Biochemist: Our target is a type II toxin-antitoxin system toxin of the RelE/ParE family, from Curtobacterium; toxins of this kind are normally held in check by a partner antitoxin. The binder is an antibody Fv, with a heavy chain (HC) and a light chain (LC), each numbered sequentially.
Target: MEIDWPREFNDQLDRLEADTSPRGRRRLQLLTFMLKRLRDLEEAPVQDTAMIKRVRQSRKHLVWRVSHPYVPGVALRVICWFPPTQDRVVVALFSGDKASMGDVFYDTVGTRADRLIDHWLDETKER
Starting Fv: VH: QVQLQESGPGLVAPSQSLSITCTVSGFDLRSHTENWVRQPPGKGLEWLGMIIGSIIIDYNSALKSRLSISKDNSKSQVFLKMNSLHTDDTARYYCARNEKNSAMYWGQGTTLTVSS VL: DIVLTQSPASLSASVGETVTITCRASGNVGSKLAWYQQKQGKSPQLLVYSASNLADGVPSRFSGSGSGTQYSLKINSLQPEDFGSYYCQHGYGSPYTFGGGTKLEIK

The two are predicted to dock like this:
């Protein structure tokens, strides 16, 4: 898959890269693992797998979440979208830590995903 | 206007290391894929590797043990390092960014000569 | 790794002729195929992306076609400025690879 993301995802990466603590470095490693897993997909998922699952709160678009192997105190997720009009492309929309946010992480996922998809679509029209 | 400008040492002895810098202007380096490609004199193009968002790095498998790609987003720079140089590493080295469905926009390139 | 086999390796043609350069992939590249022109001493310049889309400023006498594993670049009504080298490149996952090149010489 070709992986891309809206400009807002860079703000999350910058904050994570700036945190040089052991926790910050671990979170960056787990995020990188999840992004590489998306890049290494050959095709968009059609059903849930162990680490890539449908986000049930999405309204407009079919969005997915990526997880990582269990780590105590850390539960990062990447929310992503596979554009139906572009073959073999995946868009990483945003990430969050379910362990620190709990269920609040998912309360606005659908609205946030829709907004970031619209931003990414606008950015790609400049080509 | 998007520009990519490579700079490097020009001449290096065998067994030493190469360091080439690509300086980028006219776009946000953090949101794009950057590639390194080389071309030996009179020969074709060889992809060396790419870096995506500072954290995803892929290399040409035949050269992987000798290559390192990194970037500094605050300086708008991408770096290529290559160890254990041989005379057949003599080439023009390009940085290039992905445009339009993984097609590339190229810098002007910089020539490396590996010679005693 | 996907290997791109480009043919012919060299080609001589007269101004006004139509030429076709082919690129065969060892696996499906999902139409993520680009064509570049490289004039002597210059960097490659994008001609075609996504197999058939002309880059901005490229003359309409250039056209790309193909899908799956078979791709072609066609140059209609060849002009003196068209001589140089031509390369195909796939962007279908990592690693990217290039065709071996085609040197076009004007008679």
How does this starting design sit?

Structural biologist: Mostly through HC, in the modelled pose. In CDR-H1, HC R30 packs on target N10 and forms a salt bridge with target D14. In CDR-H2, HC I52 packs on I3, HC I56 on L35 and K36, and HC D58 pairs with R39, all on the target. HC S102 in CDR-H3 hydrogen-bonds to target E2, while LC Y92 in CDR-L3 packs on and hydrogen-bonds to target R88. Bear in mind that both the structures and the binding changes we discuss are computed by a model that scores predicted interfaces; none of it is measured.

Biochemist: Begin with CDR-H3. What does HC K100->D do?

Structural biologist: K100 has no steady contact with the target. Even so, the mutation is strongly disfavored by the calculation, and the starting design remains the incumbent. With D100 the model no longer settles on a trustworthy pose, so there are no new contacts to read. The mutation reverses a charge, but the contacts don't explain why that costs so much.

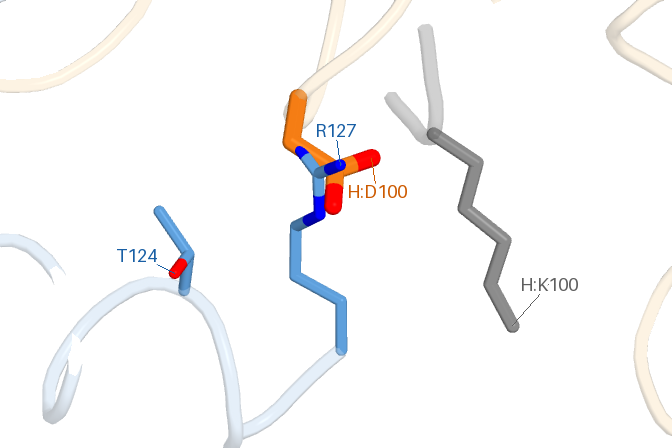
HC K100->D, with the old side chain in gray, the new one in orange and target residues T124 and R127 in blue, the variant being laid onto the earlier design's pose. Here and below, any dashes link polar atoms that lie close in one sampled model; the text counts only contacts that most of the models share.

Biochemist: Now CDR-H2: HC I56->S?

Structural biologist: I56 packs on target L35 and K36. The serine mutant is expected to be a much weaker binder, so the incumbent is unchanged. Again the model gives no pose worth trusting. A likely reason is that serine, small and polar, cannot replace the nonpolar surface isoleucine offers to L35.

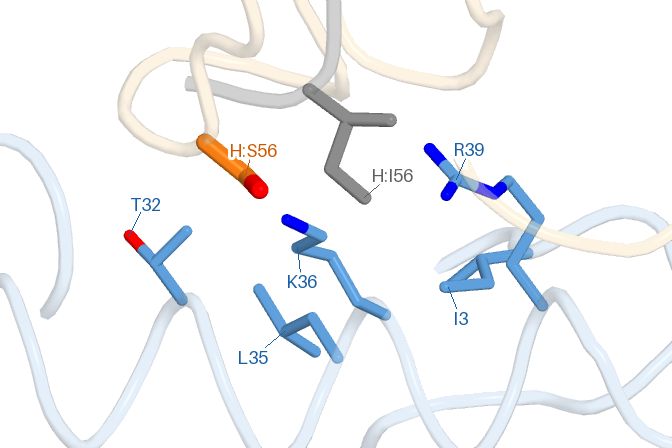
HC I56->S, with target residues I3, T32, L35, K36 and R39.

Biochemist: Elsewhere in the same loop, HC G53->R?

Structural biologist: G53 only grazes target W5. This mutation is favored by the calculation, and the mutant becomes the incumbent. R53 now packs on target W5 and L13, hydrogen-bonds to N10 and forms salt bridges with D14 and E17, while HC S31 gains a hydrogen bond to N10. The probable reason is charge: a long, positive side chain replaces a bare glycine beside acidic target residues.

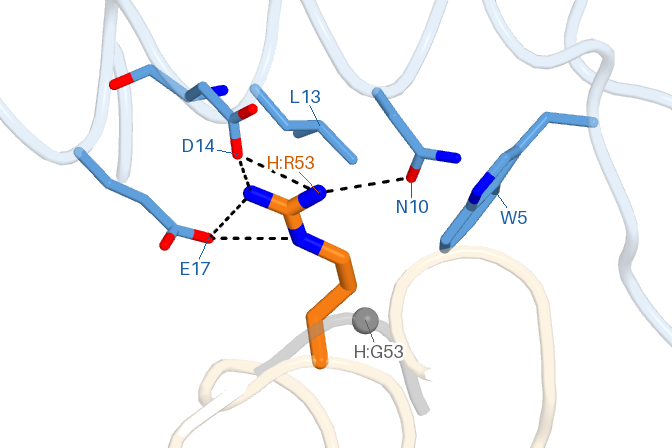
HC G53->R, with target residues W5, N10, L13, D14 and E17.

Biochemist: With R53 in place, what about HC S31->R in CDR-H1?

Structural biologist: S31 hydrogen-bonds to target N10. The arginine mutant is expected to be a stronger binder and takes over as the incumbent. R31 packs on N10 and makes salt bridges with target D11 and D14, though the whole pose shifts, so the comparison isn't purely local. Added positive charge near those two aspartates is a reasonable explanation.

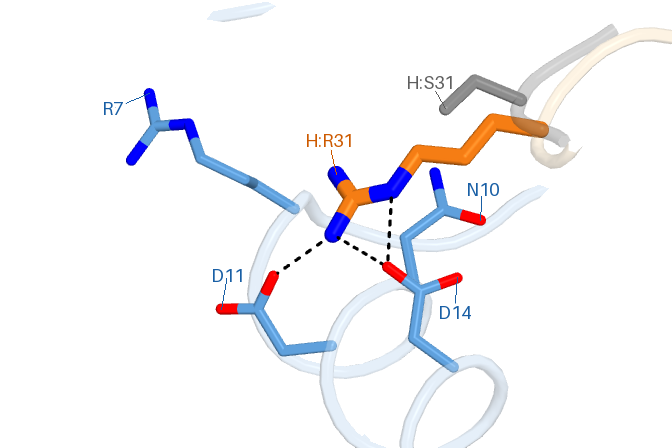
HC S31->R, with target residues R7, N10, D11 and D14, the old binder being laid onto the new pose.

Biochemist: Next, two light-chain mutations together: LC G30->R + G93->K, in CDR-L1 and CDR-L3.

Structural biologist: G30 has no steady target contact, and G93 merely brushes target M1. The pair is expected to help, and both mutations are carried forward in the new incumbent. R30 forms a salt bridge with target E43 but lies near the like-charged R88, as does LC K32. K93 makes no steady contact, while LC Y92 now hydrogen-bonds to target E42. The E43 pairing may contribute, but the two mutations came together, so neither can claim the gain.

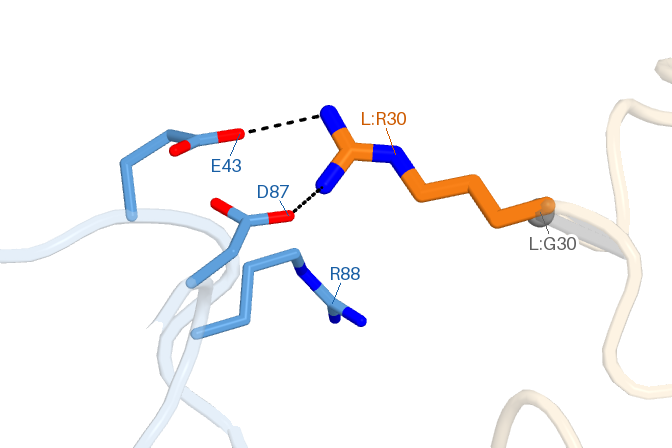
LC G30->R, made together with LC G93->K, with target residues E43, D87 and R88, the old binder being laid onto the new pose.

Biochemist: Position 53 can be tested again in this new setting. What does HC R53->G do?

Structural biologist: In the incumbent's present pose, R53 packs on target D4 and W5 and bridges to D4, with the like-charged R127 close by. Returning to glycine is disfavored by the calculation, so R53 stays. G53 just skims W5. HC I55 also loses its packing on W5, and framework residue HC K71 loses its salt bridge with E17. HC D28 and HC R31 pick up polar contacts with N10, D4 and W5, but these apparently don't make up for the missing charged side chain.

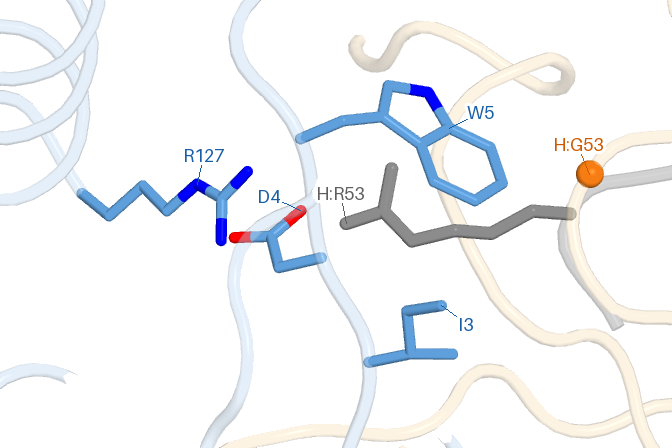
HC R53->G, with target residues I3, D4, W5 and R127.

Biochemist: Back to CDR-H3, with HC N98->K?

Structural biologist: N98 has no steady target contact. The predicted effect is neutral, and the incumbent stands. K98 does form a salt bridge with target E2, but the pose shifts: HC R31 gains one with E123, while HC R53 gives up its packing on and salt bridge with D4. Perhaps the new charge pairs simply offset the lost one.

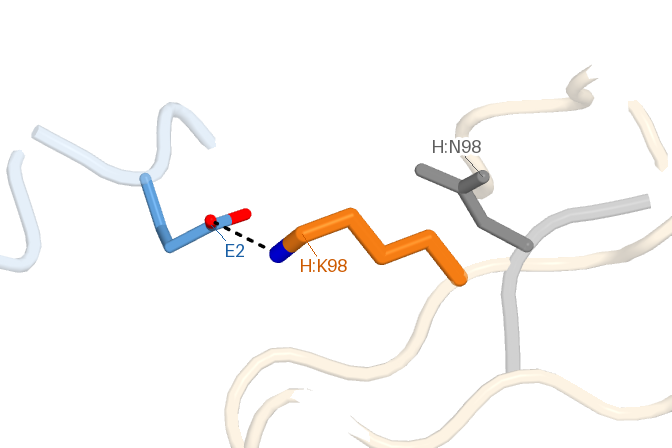
HC N98->K, with target residue E2.

Biochemist: Position 56 again, this time HC I56->H.

Structural biologist: As before, I56 packs on target L35 and K36. Histidine is expected to hurt badly, and the incumbent keeps its isoleucine. H56 turns up a hydrogen bond to target R39 and packs on it, but contact with L35 and K36 is gone. Elsewhere, R53 loses D4 and K71 loses E17. The likeliest reading is that a polar ring is a poor substitute for an aliphatic chain here, even when it finds a hydrogen bond.

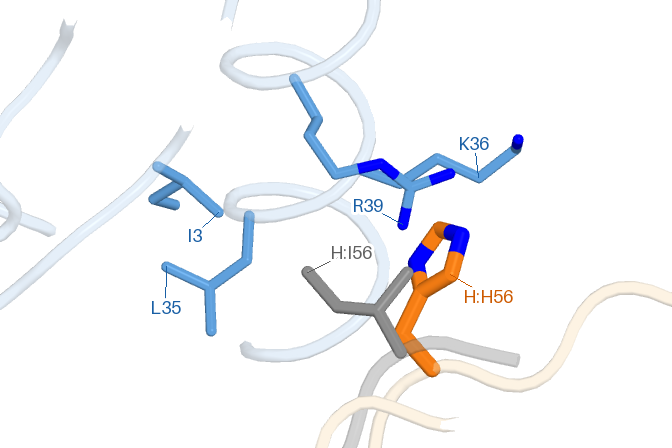
HC I56->H, with target residues I3, L35, K36 and R39.

Biochemist: Here is a pair spanning both chains: HC R53->K + LC R30->N.

Structural biologist: HC R53 packs on target D4 and W5 and bridges to D4; LC R30 bridges to E43. The double mutant is expected to be a weaker binder, so the incumbent holds. K53 actually keeps the contacts with D4 and W5, whereas LC N30 only grazes D87 and R88. HC I55 moves its packing from W5 to T32 and L35, and K71 loses E17. The contacts at 53 don't explain the drop, and this pair alone can't divide the blame.

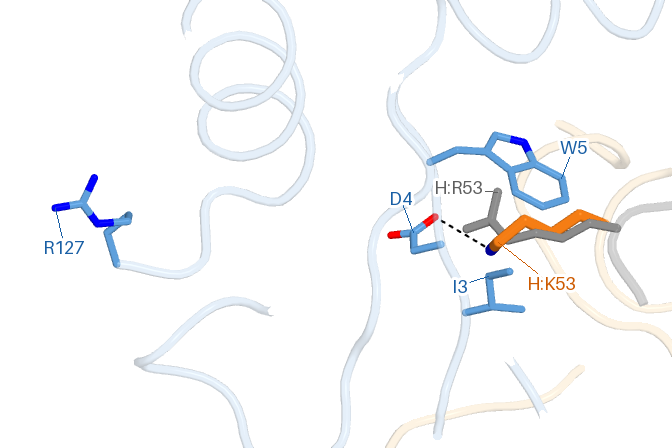
HC R53->K, made together with LC R30->N, with target residues I3, D4, W5 and R127.

Biochemist: What about an aromatic at 55 in CDR-H2, HC I55->F?

Structural biologist: I55 packs on target W5 and L13. The calculation sees essentially no difference, and the incumbent is retained. F55 leaves W5 but keeps L13 and adds E17, L28, T32 and L35. Meanwhile R53 loses its contacts with D4, and K71 its bridge to E17. The larger ring's extra packing may be cancelled by those charged losses.

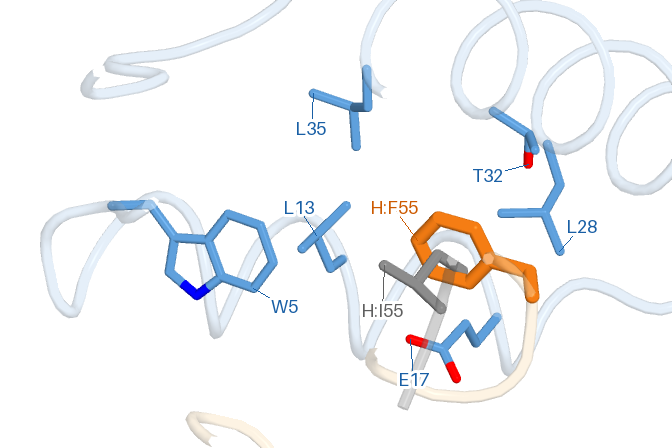
HC I55->F, with target residues W5, L13, E17, L28, T32 and L35.

Biochemist: Turning to CDR-H1, HC R30->V + R31->W?

Structural biologist: R30 packs on target N10 and L13 and bridges to D14 and E17. R31, in the present pose, lies near the like-charged R7 and R127. Together these mutations are disfavored by the calculation, and both arginines remain. W31 packs on R7 and R127, but V30 hardly meets N10 and has no charge to offer D14 or E17. Losing those salt bridges is the plausible cause, though the mutations aren't separated.

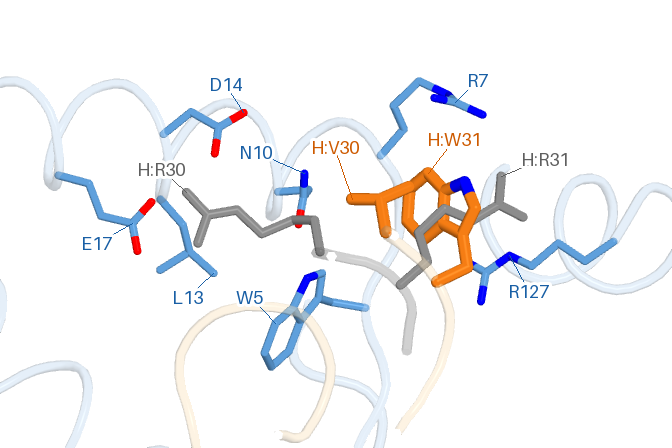
HC R30->V + R31->W, with target residues W5, R7, N10, L13, D14, E17 and R127.

Biochemist: And the same two positions as HC R30->D + R31->Q?

Structural biologist: The starting contacts are the same: R30 on N10, L13, D14 and E17, and R31 near R7 and R127. This mutant too is expected to bind less well, leaving the incumbent in place. D30 hydrogen-bonds to N10 but sits close to D14, so a salt bridge has given way to likely repulsion. Q31 makes only slight contact with N10 and R127. Once more, the two effects can't be told apart.

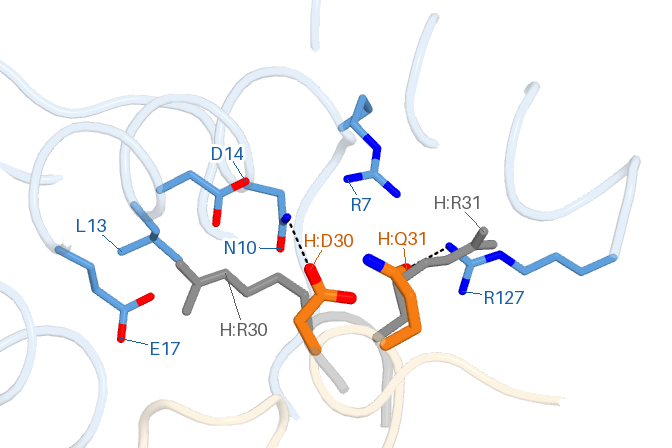
HC R30->D + R31->Q, with target residues R7, N10, L13, D14, E17 and R127.

Biochemist: On the light chain, LC R30->S by itself?

Structural biologist: R30 bridges to target E43 while crowding R88. The mutant scores level with the incumbent, which is kept. S30 has no steady contact, and LC Y92 loses its hydrogen bond to E42. Perhaps the E43 attraction is largely balanced by repulsion from R88. Either way, R30 seems to matter little in this setting.

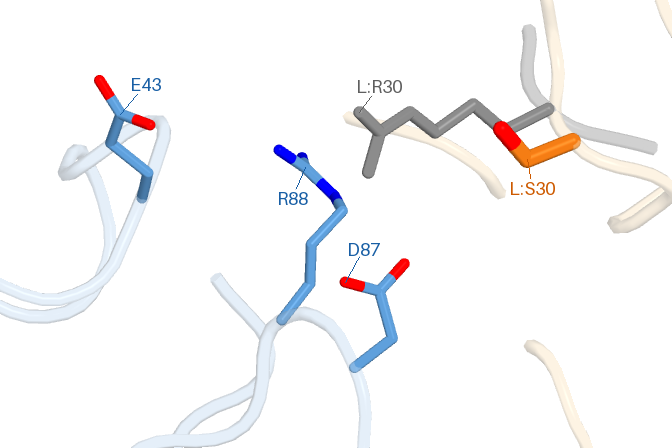
LC R30->S, with target residues E43, D87 and R88.

Biochemist: A small trim at 55: HC I55->V?

Structural biologist: I55 packs on target W5 and L13. Valine makes no real difference to predicted binding, and the incumbent carries on. V55 packs on the same two residues, which fits the close similarity of two aliphatic side chains.

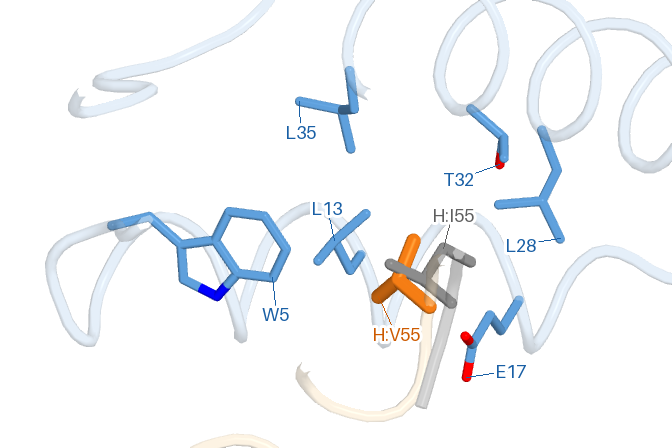
HC I55->V, with target residues W5, L13, E17, L28, T32 and L35.

Biochemist: Position 56 with a larger aromatic, HC I56->Y?

Structural biologist: I56 still packs on L35 and K36. Tyrosine is expected to hurt, so isoleucine stays. Y56 packs on K36 and R39 but loses L35, and the pose shifts, costing R53 its D4 contacts and I55 its packing on W5. A bulkier, partly polar ring probably doesn't fit where isoleucine does.

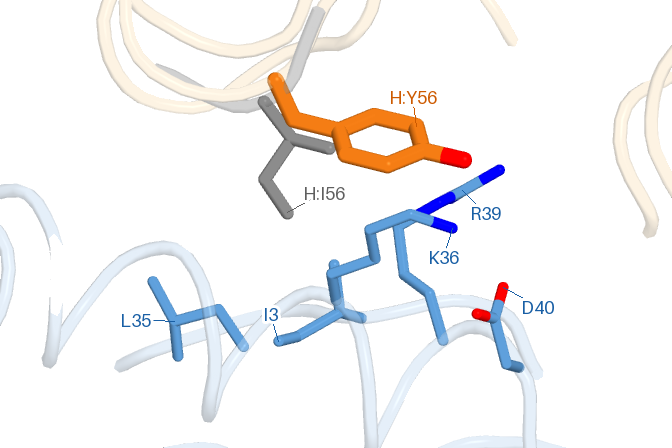
HC I56->Y, with target residues I3, L35, K36, R39 and D40.

Biochemist: One more CDR-H2 pair: HC I52->E + I57->F.

Structural biologist: I52 lightly touches target I3 and R39, and I57 lightly touches K36. The combination is disfavored by the calculation, and the incumbent is unchanged. E52 gains a salt bridge with R39, while F57 touches K36 no more than isoleucine did. The contacts don't clearly explain the loss, and neither mutation can be singled out.

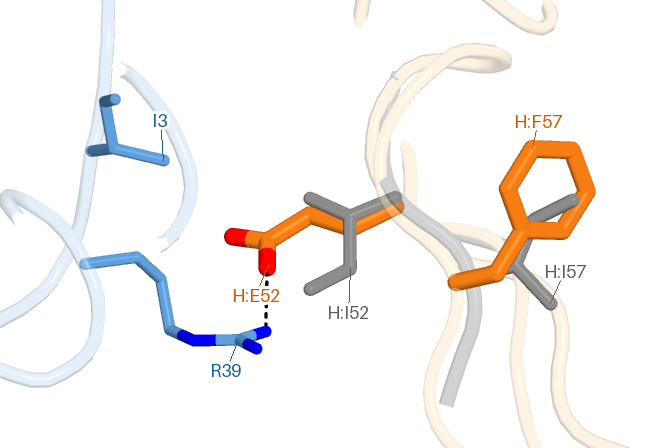
HC I52->E, made together with HC I57->F, with target residues I3 and R39.

Biochemist: So which design finishes on top?

Structural biologist: The one carrying HC S31->R + G53->R and LC G30->R + G93->K. It is predicted to bind far better than the starting design, and its modelled interface is confident.
Final Fv: VH: QVQLQESGPGLVAPSQSLSITCTVSGFDLRRHTENWVRQPPGKGLEWLGMIIRSIIIDYNSALKSRLSISKDNSKSQVFLKMNSLHTDDTARYYCARNEKNSAMYWGQGTTLTVSS VL: DIVLTQSPASLSASVGETVTITCRASGNVRSKLAWYQQKQGKSPQLLVYSASNLADGVPSRFSGSGSGTQYSLKINSLQPEDFGSYYCQHGYKSPYTFGGGTKLEIK

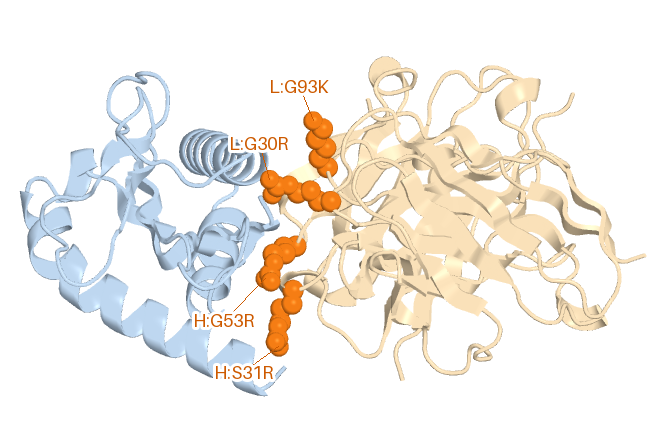
The whole final complex, with the target in pale blue, the binder in pale orange and the side chains that differ from the start as orange spheres.

Biochemist: What does this target want from a binder, then?

Structural biologist: The predictions favor positive charge from HC CDR-H1 and CDR-H2, facing the target's acidic residues D4, D14 and E17. At HC 53, arginine beats glycine in both settings; lysine looks worse, but was only tried alongside a light-chain change. At HC 30 and 31, keep the arginines: S31->R helps by itself, and both double replacements hurt, though neither shows which loss matters more.

Beside that charge, the target wants nonpolar side chains. HC 56 is the strictest position: isoleucine suits L35 and K36, while serine, histidine and tyrosine all lose out. HC 55 is more forgiving, with isoleucine, valine and phenylalanine about equal. HC D58 pairs with K36 and R39 and was never varied, so keeping it is prudent rather than proven.

Avoid polar replacements at HC 56, an acid at HC 30 near D14, and aspartate at HC 100, where the penalty is large but unexplained. Be wary of glutamate at HC 52, which was tested only in a pair. HC 98 and LC 30 look tolerant, and LC K93 was never tested alone. Above all, a new contact isn't a gain in itself: several mutants form one and are still predicted to be no better, or worse.